The surface this binder covers on peptide deformylase is a mix of strands, loops and helices, where exposed hydrophobic side chains sit close to acidic ones. The binder is a helical minibinder of 75 residues.

Target sequence: MLANEKEAKAVALAQIRQFGDPVLKEESNQARVDDGLRQLAERMIRIMHQADGVGLAAPQIGILRKIIVFHVDGRDHVLINPQITWSSEEKSTQAEGCLSLANLACDVERWERIKVEGEDLDGNHKVYELEGLEARILQHEIDHLHGFMVINRTTREQRRELMARLREMQMP

Starting binder: MNEEELREVFEELIEELAEVNLSFYIRAFRIRFLKLLEQLENGDDDDPDENEEFIEEFEGLFREIRRFIERRRRQ

Co-folded model of the target and the binder:
């Protein structure tokens, strides 16, 4: 990693709210497509890339609007007011990390396939039908819009272990 | 397969992801890989059934990564 990229990653990570911040527990507001939202989306995409993430939700940078950004099929996407409108009966459990939960991972059960609907930055209706890792990414980002993190979705045992580790990180 | 061999296969797959411009997914796959290694290290080394289950989980992860690589190469 080049020195400028390392500095940019550090700057991006410094903008990302961490577990314990009240903003991460809040319900986000419906978003209206306008020039301000476009600027926000561009900033979110930049932060996602610099932080080496596959997705980002606005609450993670302190903004309670229902907008997420994510990377699928080699392209960046913006989805506004996203809603899961269909999900498979099939589920799977896999480890997930989060930019807001530094250096920790949780086993999280997710629907294997989903249909997600919302708006793009031009106000057009968008539909995504996703499976596997990509479906998991969107479920993760949509959870942030409703105040949920992986620690709220994992097992009781892993939650206990993670809380113990977080307390140790804060001890003098 | 042992931990060293698992790491070698994973790093080879990570290099392939980078070669097809899928570096974006590397962190997500690495998180899963490291979690599986932690589970393997915490398991009973003398229980062959448990070890086989862990190896099958690694192979599942590797197959998923290979599917992403193959899909990109066809595009």
């Amino acid at each position: 990693m080049l020195a400028n990229e390392k500095e940019a990653k550090a700057v991006a990570l410094a903008q990302i709210r961490q577990f314990g911040d009240p903003v991460l527990k809040e319900e986000s507001n419906q978003a209206r497509v306008d020039d301000g939202l476009r600027q926000l989306a561009e900033r979110m995409i930049r932060i996602m890339h610099q932080a080496d993430g596959v997705g980002l939700a606005a609450p993670q940078i302190g903004i309670l609007r229902k907008i997420i950004v994510f990377h699928v099929d080699g392209r960046d996407h913006v989805l506004i007011n996203p809603q899961i409108t269909w999900s498979s009966e099939e589920k799977s459990t896999q480890a997930e990390g989060c930019l807001s939960l530094a250096n920790l991972a949780c086993d999280v059960e997710r629907w294997e396939r989903i249909k997600v609907e919302g708006e793009d930055l031009d106000g057009n209706h968008k539909v995504y039908e996703l499976e596997g890792l990509e479906a998991r990414i969107l479920q993760h980002e949509i959870d942030h819009l409703h105040g949920f993190m992986v620690i709220n979705r994992t097992t009781r045992e892993q939650r206990r272990e993670l809380m113990a580790r977080l307390r140790e990180m804060q001890m003098p | 397969m042992n931990e060293e061999e698992l790491r070698e296969v994973f790093e080879e797959l990570i290099e392939e992801l980078a070669e097809v411009n899928l570096s974006f997914y590397i962190r997500a796959f690495r998180i899963r890989f490291l979690k599986l290694l932690e589970q393997l290290e915490n398991g009973d080394d003398d229980d062959p059934d448990e070890n086989e289950e862990f190896i099958e989980e690694f192979e599942g992860l590797f197959r998923e990564i290979r599917r992403f690589i193959e899909r990109r190469r066809r595009q």

Nothing here has been assayed: the structures and all effects on binding are a model's predictions.

At the start, binder helix 2 lays Tyr25, Ala28 and Phe29 against the target's Leu133. Its Phe24 sits among target residues including His49 and His71, while its Arg32 and Lys35 reach the target strand carrying Gln94 and Ala95. From binder helix 3, Phe68 rests on the target's Leu133 and Glu134, and Arg71 pairs with the target's Asp73 and Glu134. Each design is made from, and compared with, the best one so far, which I'll call the incumbent.

Once E57R is introduced, the binder is predicted to bind much more tightly. Glu57, on binder helix 3, has no lasting contact with the target, and the arginine only grazes the target's Asp107. Reversing a charge near an aspartate may improve the electrostatics, but so light a contact hardly explains so large a gain. This design becomes the incumbent.

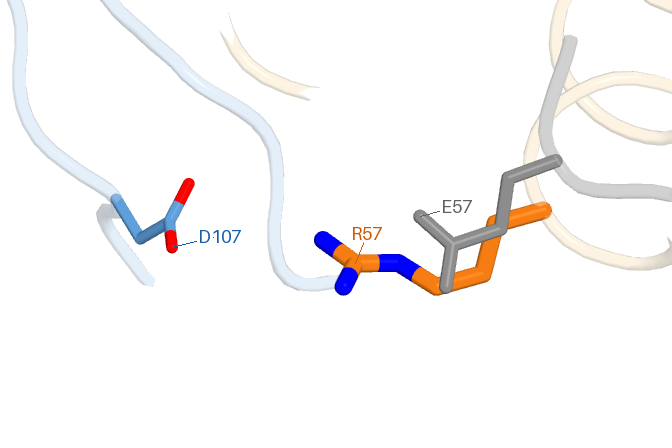
E57R beside the target's Asp107, with the old side chain in gray, the new one in orange and the target in blue. Only one of the repeated predictions is pictured each time, with dashes for its possible hydrogen bonds; a bond that most other predictions lack is treated as absent in the text.

Modelled binding strength for the K35M+R72G variant seems level with the incumbent. Methionine keeps the lysine's contact with the target's Ala95 and extends to Ala105 and Cys106, while glycine gives up the arginine's faint touch on the target's Asp73 and Gly74. The substitutions could each be neutral or could cancel, and the pair is not kept.

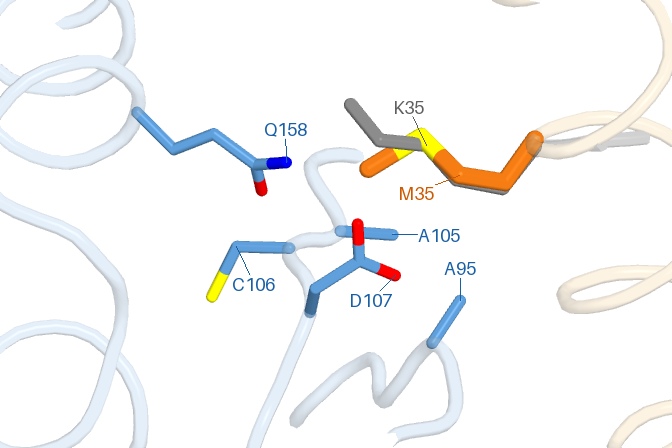
K35M with the target's Ala95, Ala105, Cys106, Asp107 and Gln158.

Next is Y25F, whose predicted binding is far weaker than the incumbent's. The binder's Tyr25 lies against the target's Leu133 and Glu134 and hydrogen-bonds to the latter. With phenylalanine, the binder cannot be placed reliably. Since only a hydroxyl is removed, the likely reading is that the polar bond matters and the ring alone is not enough.

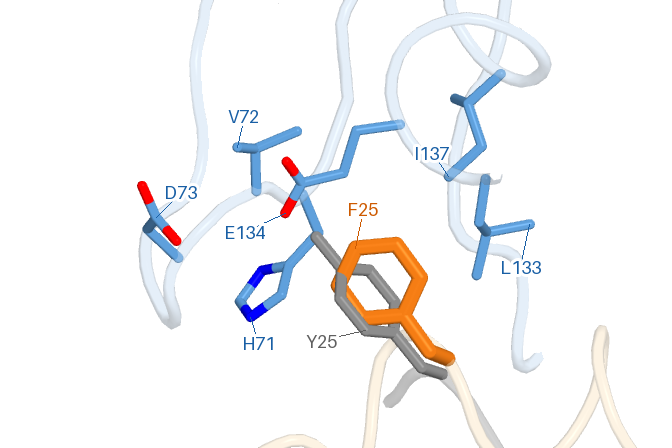
Y25F laid onto the incumbent's pose, near the target's Asp73, Leu133 and Glu134.

Consider R71W+R72N, which is expected to worsen binding sharply. In the incumbent, the binder's Arg71 forms a salt bridge with the target's Glu134, and Arg72 skims the target loop at Asp73. The variant has no dependable pose. Losing two positive charges beside an acidic patch is a plausible cause, though this design cannot separate them.

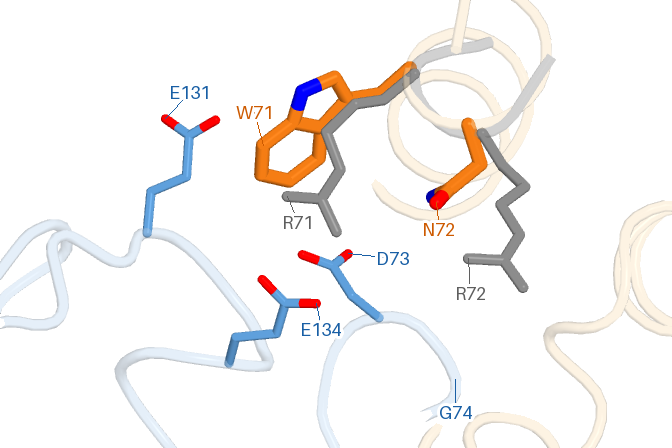
R71W+R72N overlaid on the incumbent's pose, with the target's Asp73, Gly74, Glu131 and Glu134.

In terms of computed binding, R72Q is neither a gain nor a loss. Glutamine brushes the target's Asp73 much as arginine does, and the binder's Tyr25 picks up a contact with the target's Val72. The charge at binder position 72 therefore looks dispensable. The incumbent stays.

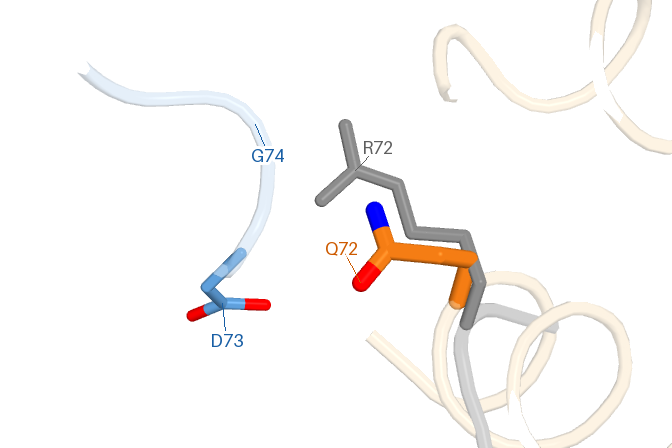
R72Q next to the target's Asp73 and Gly74.

With E64D in place, the model gives a much weaker binder. Glu64, on binder helix 3, hydrogen-bonds to the backbone of the target's Leu133, whereas aspartate manages only a glancing contact with the target's Gln94. The charge is unchanged, so the trouble is probably reach: aspartate is one methylene shorter.

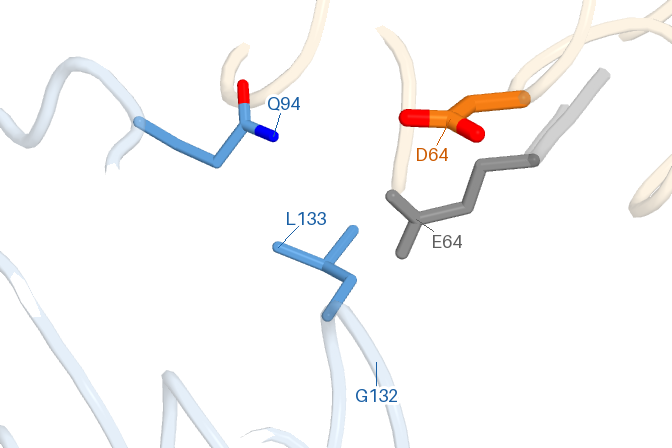
E64D with the target's Gln94, Gly132 and Leu133.

Predicted binding strength for F29M+K35L is far lower than for the incumbent. The binder's Phe29 normally rests on the target's Leu133, and its Lys35 on the target's Ala95, but the variant yields no trustworthy complex. A flexible methionine may cover leucine less well than a ring does, or the branched Leu35 may fit poorly. Neither can be singled out.

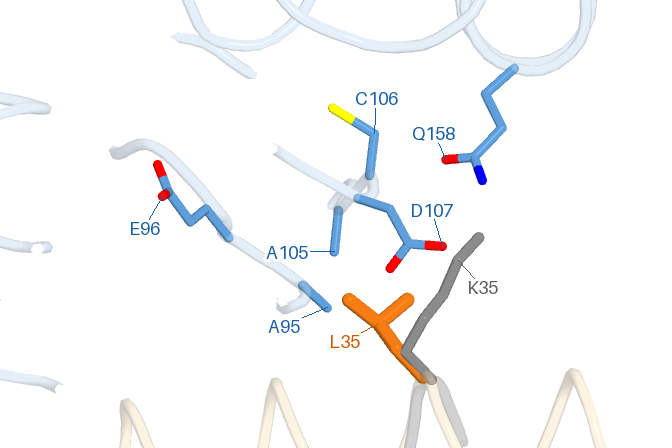
K35L laid onto the incumbent's pose, near the target's Ala95, Ala105 and Cys106.

The design assessed here is R32T, and its modelled binding is much weaker than the incumbent's. Arg32, on binder helix 2, hydrogen-bonds to the target's Gln94 and lies along both Gln94 and Ala95. The threonine version finds no convincing pose. A short, beta-branched residue presumably cannot span that gap, and it also suits a helix less well.

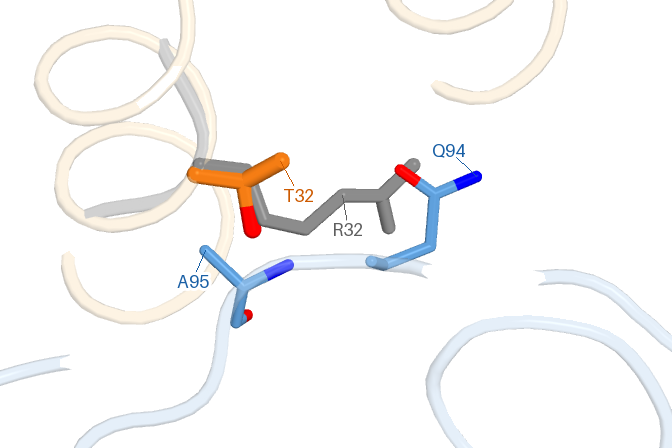
R32T overlaid on the incumbent's pose, beside the target's Gln94 and Ala95.

Take R71A, which is predicted to weaken binding greatly. Alanine cannot replace the arginine's salt bridge to the target's Glu134, and the binder's placement becomes uncertain. With Arg72 intact this time, the loss belongs to binder position 71. Alanine is small and favors helices, so the missing ion pair is a likelier cause than a clash.

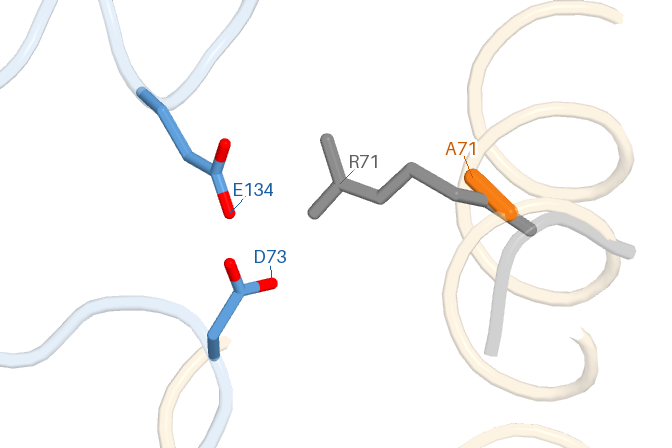
R71A on the incumbent's pose, with the target's Asp73 and Glu134.

For predicted binding, E64L is a long step backward from the incumbent. Leucine has no side-chain oxygen to take over the glutamate's hydrogen bond to the backbone of the target's Leu133, and no reliable pose emerges. Together with E64D, this suggests that the position needs both length and a polar tip.

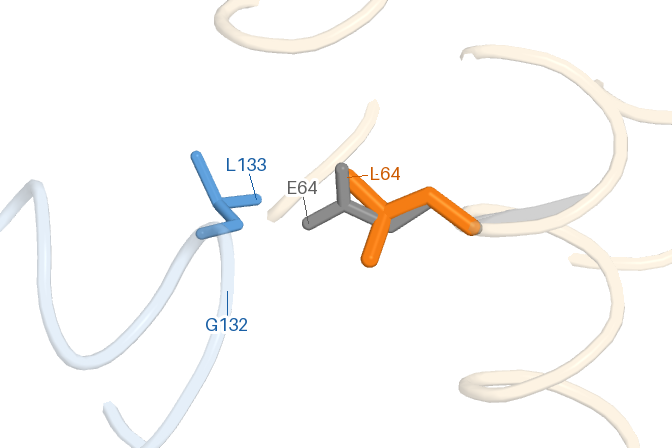
E64L laid onto the incumbent's pose, by the target's Gly132 and Leu133.

Once F24L+R71E is introduced, the binder becomes far weaker in the model. The substitutions remove a ring that lies on the target's His71 and put a negative charge where arginine pairs with the target's Glu134. No clear pose remains. Given R71A, the change at 71 could be enough, so we learn little about leucine at 24.

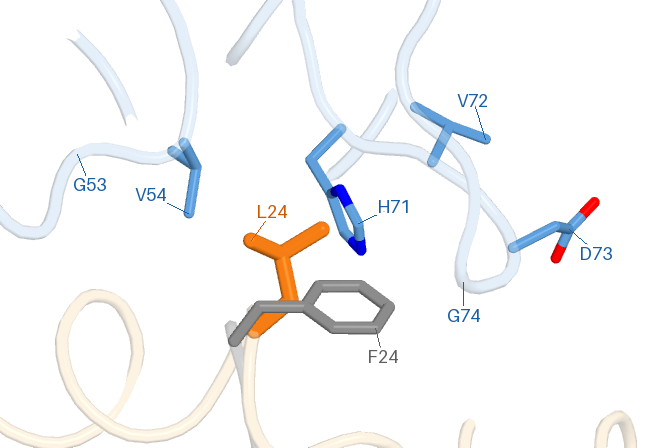
F24L overlaid on the incumbent's pose, near the target's Gly53, Val54 and His71.

Computed binding strength for the R71Y variant looks much lower than for the incumbent. The arginine that pairs with the target's Glu134 is gone, and the model cannot settle on a complex. Tyrosine offers bulk and a hydrogen-bond donor, but these apparently do not stand in for a positive charge.

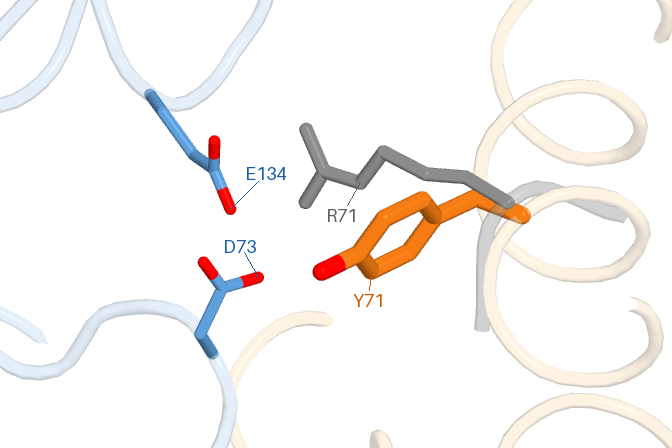
R71Y on the incumbent's pose, with the target's Asp73 and Glu134.

Now for K35E, whose expected binding is weaker than the incumbent's. Lysine rests on the target's Ala95, whereas glutamate lies against the target's Arg165 and forms a salt bridge with it, with the binder in a different pose. The new ion pair seemingly does not make up for the arrangement it replaces.

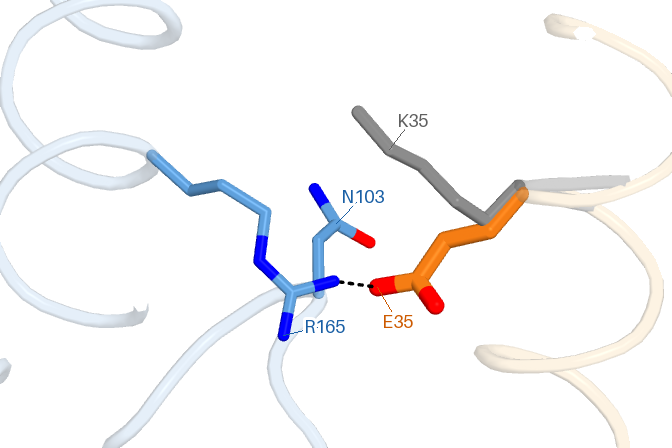
K35E with the target's Asn103 and Arg165, the earlier binder laid onto the new pose.

Consider E64Y+F68I, which greatly worsens modelled binding. Both binder positions face the target's Leu133 from helix 3: Glu64 bonds to its backbone, and Phe68 covers it and the neighboring Glu134. The variant cannot be positioned with confidence. The earlier substitutions at 64 suggest that losing glutamate would suffice, leaving the isoleucine's effect unknown.

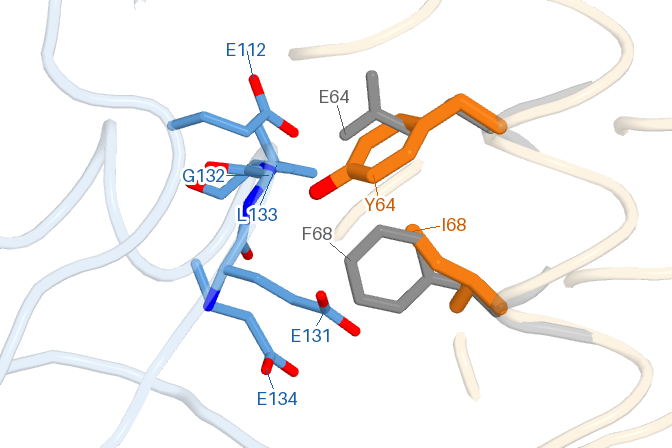
E64Y+F68I laid onto the incumbent's pose, near the target's Glu131, Gly132, Leu133 and Glu134.

In terms of predicted binding, F24K is an improvement over the incumbent. There, the binder's Phe24 lies only against the target's His71. Lysine keeps that contact and also reaches the target's His49, packing against it and forming a hydrogen bond. Elsewhere, the binder's Leu22, Tyr25 and Glu64 gain contacts with the target's Asp73, Val72 and Gly132, respectively. A long chain with a polar tip probably suits these histidines better than a bare ring. The incumbent now carries E57R+F24K.

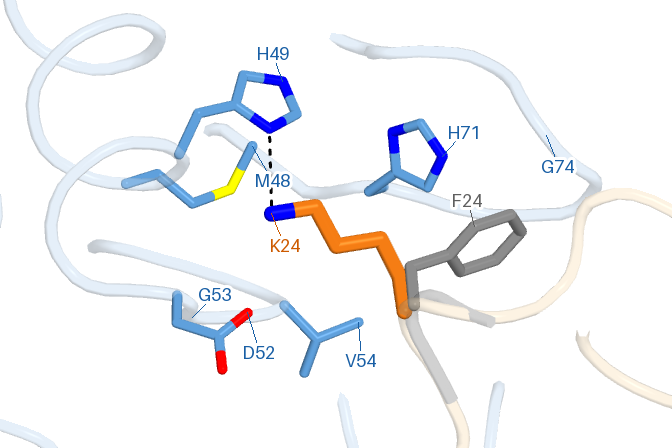
F24K among target residues including His49, Asp52 and His71.

With R32W introduced, the binder is expected to bind far more weakly. Tryptophan still touches the target's Gln94 but loses the arginine's hydrogen bond and its contact with Ala95. The binder's Tyr25 also trades the target's Val72 and Leu133 for His71, and Leu22 leaves the target's Asp73. New contacts from the binder's Glu64 and Arg67 evidently do not compensate. As with threonine, the position seems to miss arginine's long reach and polar end.

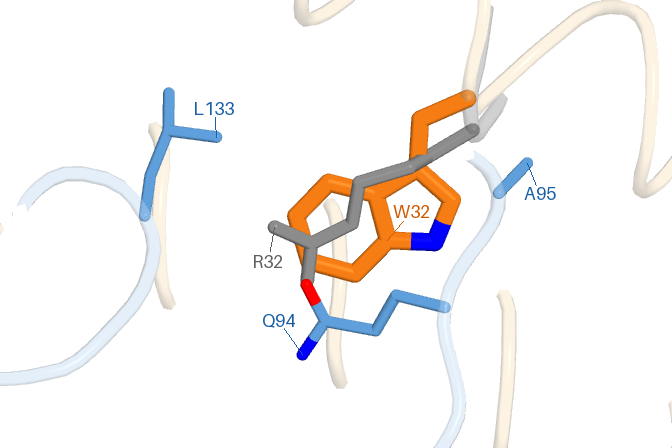
R32W with the target's Gln94, Ala95 and Leu133.

Predicted binding strength for the G60A variant seems about level with the incumbent. Neither residue at this spot on binder helix 3 keeps contact with the target, although the binder's Arg27 gains a hydrogen bond to the backbone of the target's Asp52. Alanine generally stabilizes a helix relative to glycine, but no benefit shows, and it is not kept.

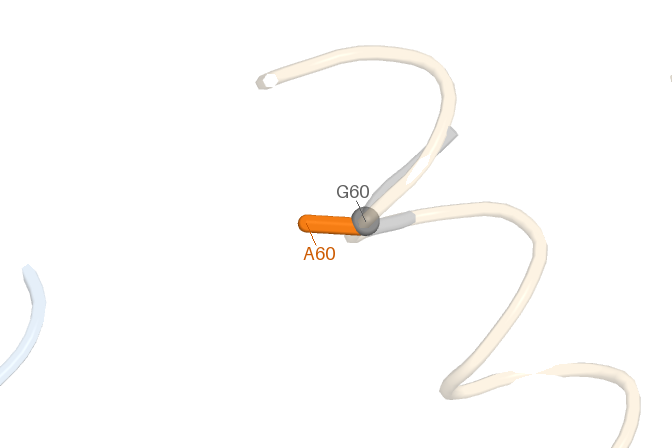
G60A, with no target residue close enough to draw.

The design assessed next is K35M+F68Y, and its computed binding is stronger than the incumbent's. Methionine lies on the target's Ala95 and Ala105, where lysine reaches only Ala95. Tyrosine keeps the phenylalanine's packing on the target's Leu133 and Glu134 and adds hydrogen bonds to the backbone of those residues and Glu131. The binder's Arg67 also gains a salt bridge to the target's Glu131. The hydroxyl is a tempting explanation, but neither substitution is tried alone, so the credit goes to the pair. Both are kept.

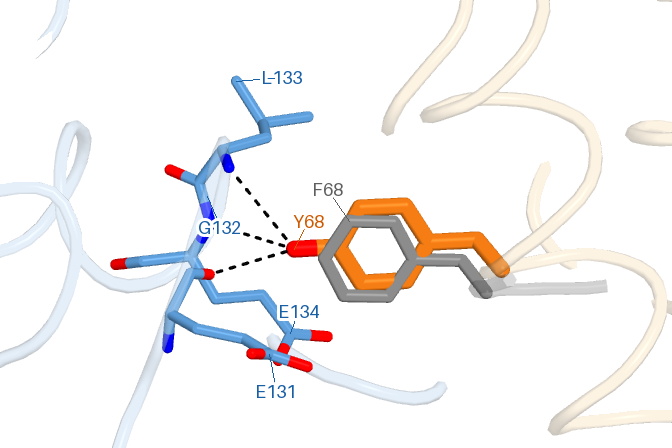
F68Y beside the target's Glu131, Gly132, Leu133 and Glu134.

The best design overall is thus F24K+K35M+E57R+F68Y. It is predicted to bind far better than the starting binder, and its interface is modelled with confidence.

Final binder: MNEEELREVFEELIEELAEVNLSKYIRAFRIRFLMLLEQLENGDDDDPDENEEFIERFEGLFREIRRYIERRRRQ

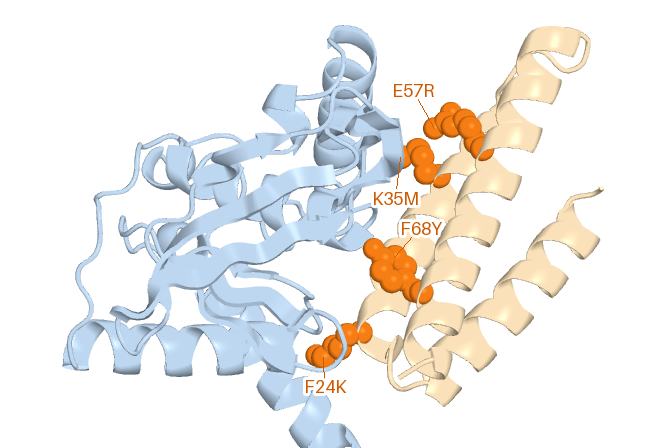
The whole final complex, with the target in pale blue, the binder in pale orange and the side chains changed from the start as orange spheres.

What the predictions favor is a binder that surrounds the target's Leu133 and Glu134 with both packing and well-placed polar groups. On the binder, that means tyrosine at 25 for its ring and hydroxyl, glutamate at 64 to reach the target backbone, and arginine at 71 for the salt bridge. Arginine at 32 holds the target's Gln94 and Ala95. The binder's Ala28 and Phe29 complete the cover over the target's Leu133, though neither is tested alone.

Around that core, the predictions prefer lysine at binder position 24, facing the histidines, and arginine over glutamate at 57. They also favor methionine at 35, against the target's alanines, together with tyrosine at 68. Positions 60 and 72 tolerate the substitutions tried.

The changes they disfavor are removing the hydroxyl at 25, shortening 64 or making it nonpolar, losing the positive charge at 71, putting a short or bulky aromatic residue at 32, and placing an acid at 35. Even swaps as conservative as Y25F and E64D carry large predicted costs, so preserve the reach and chemistry of the binder side chains that bond to the target around Leu133 and Glu134.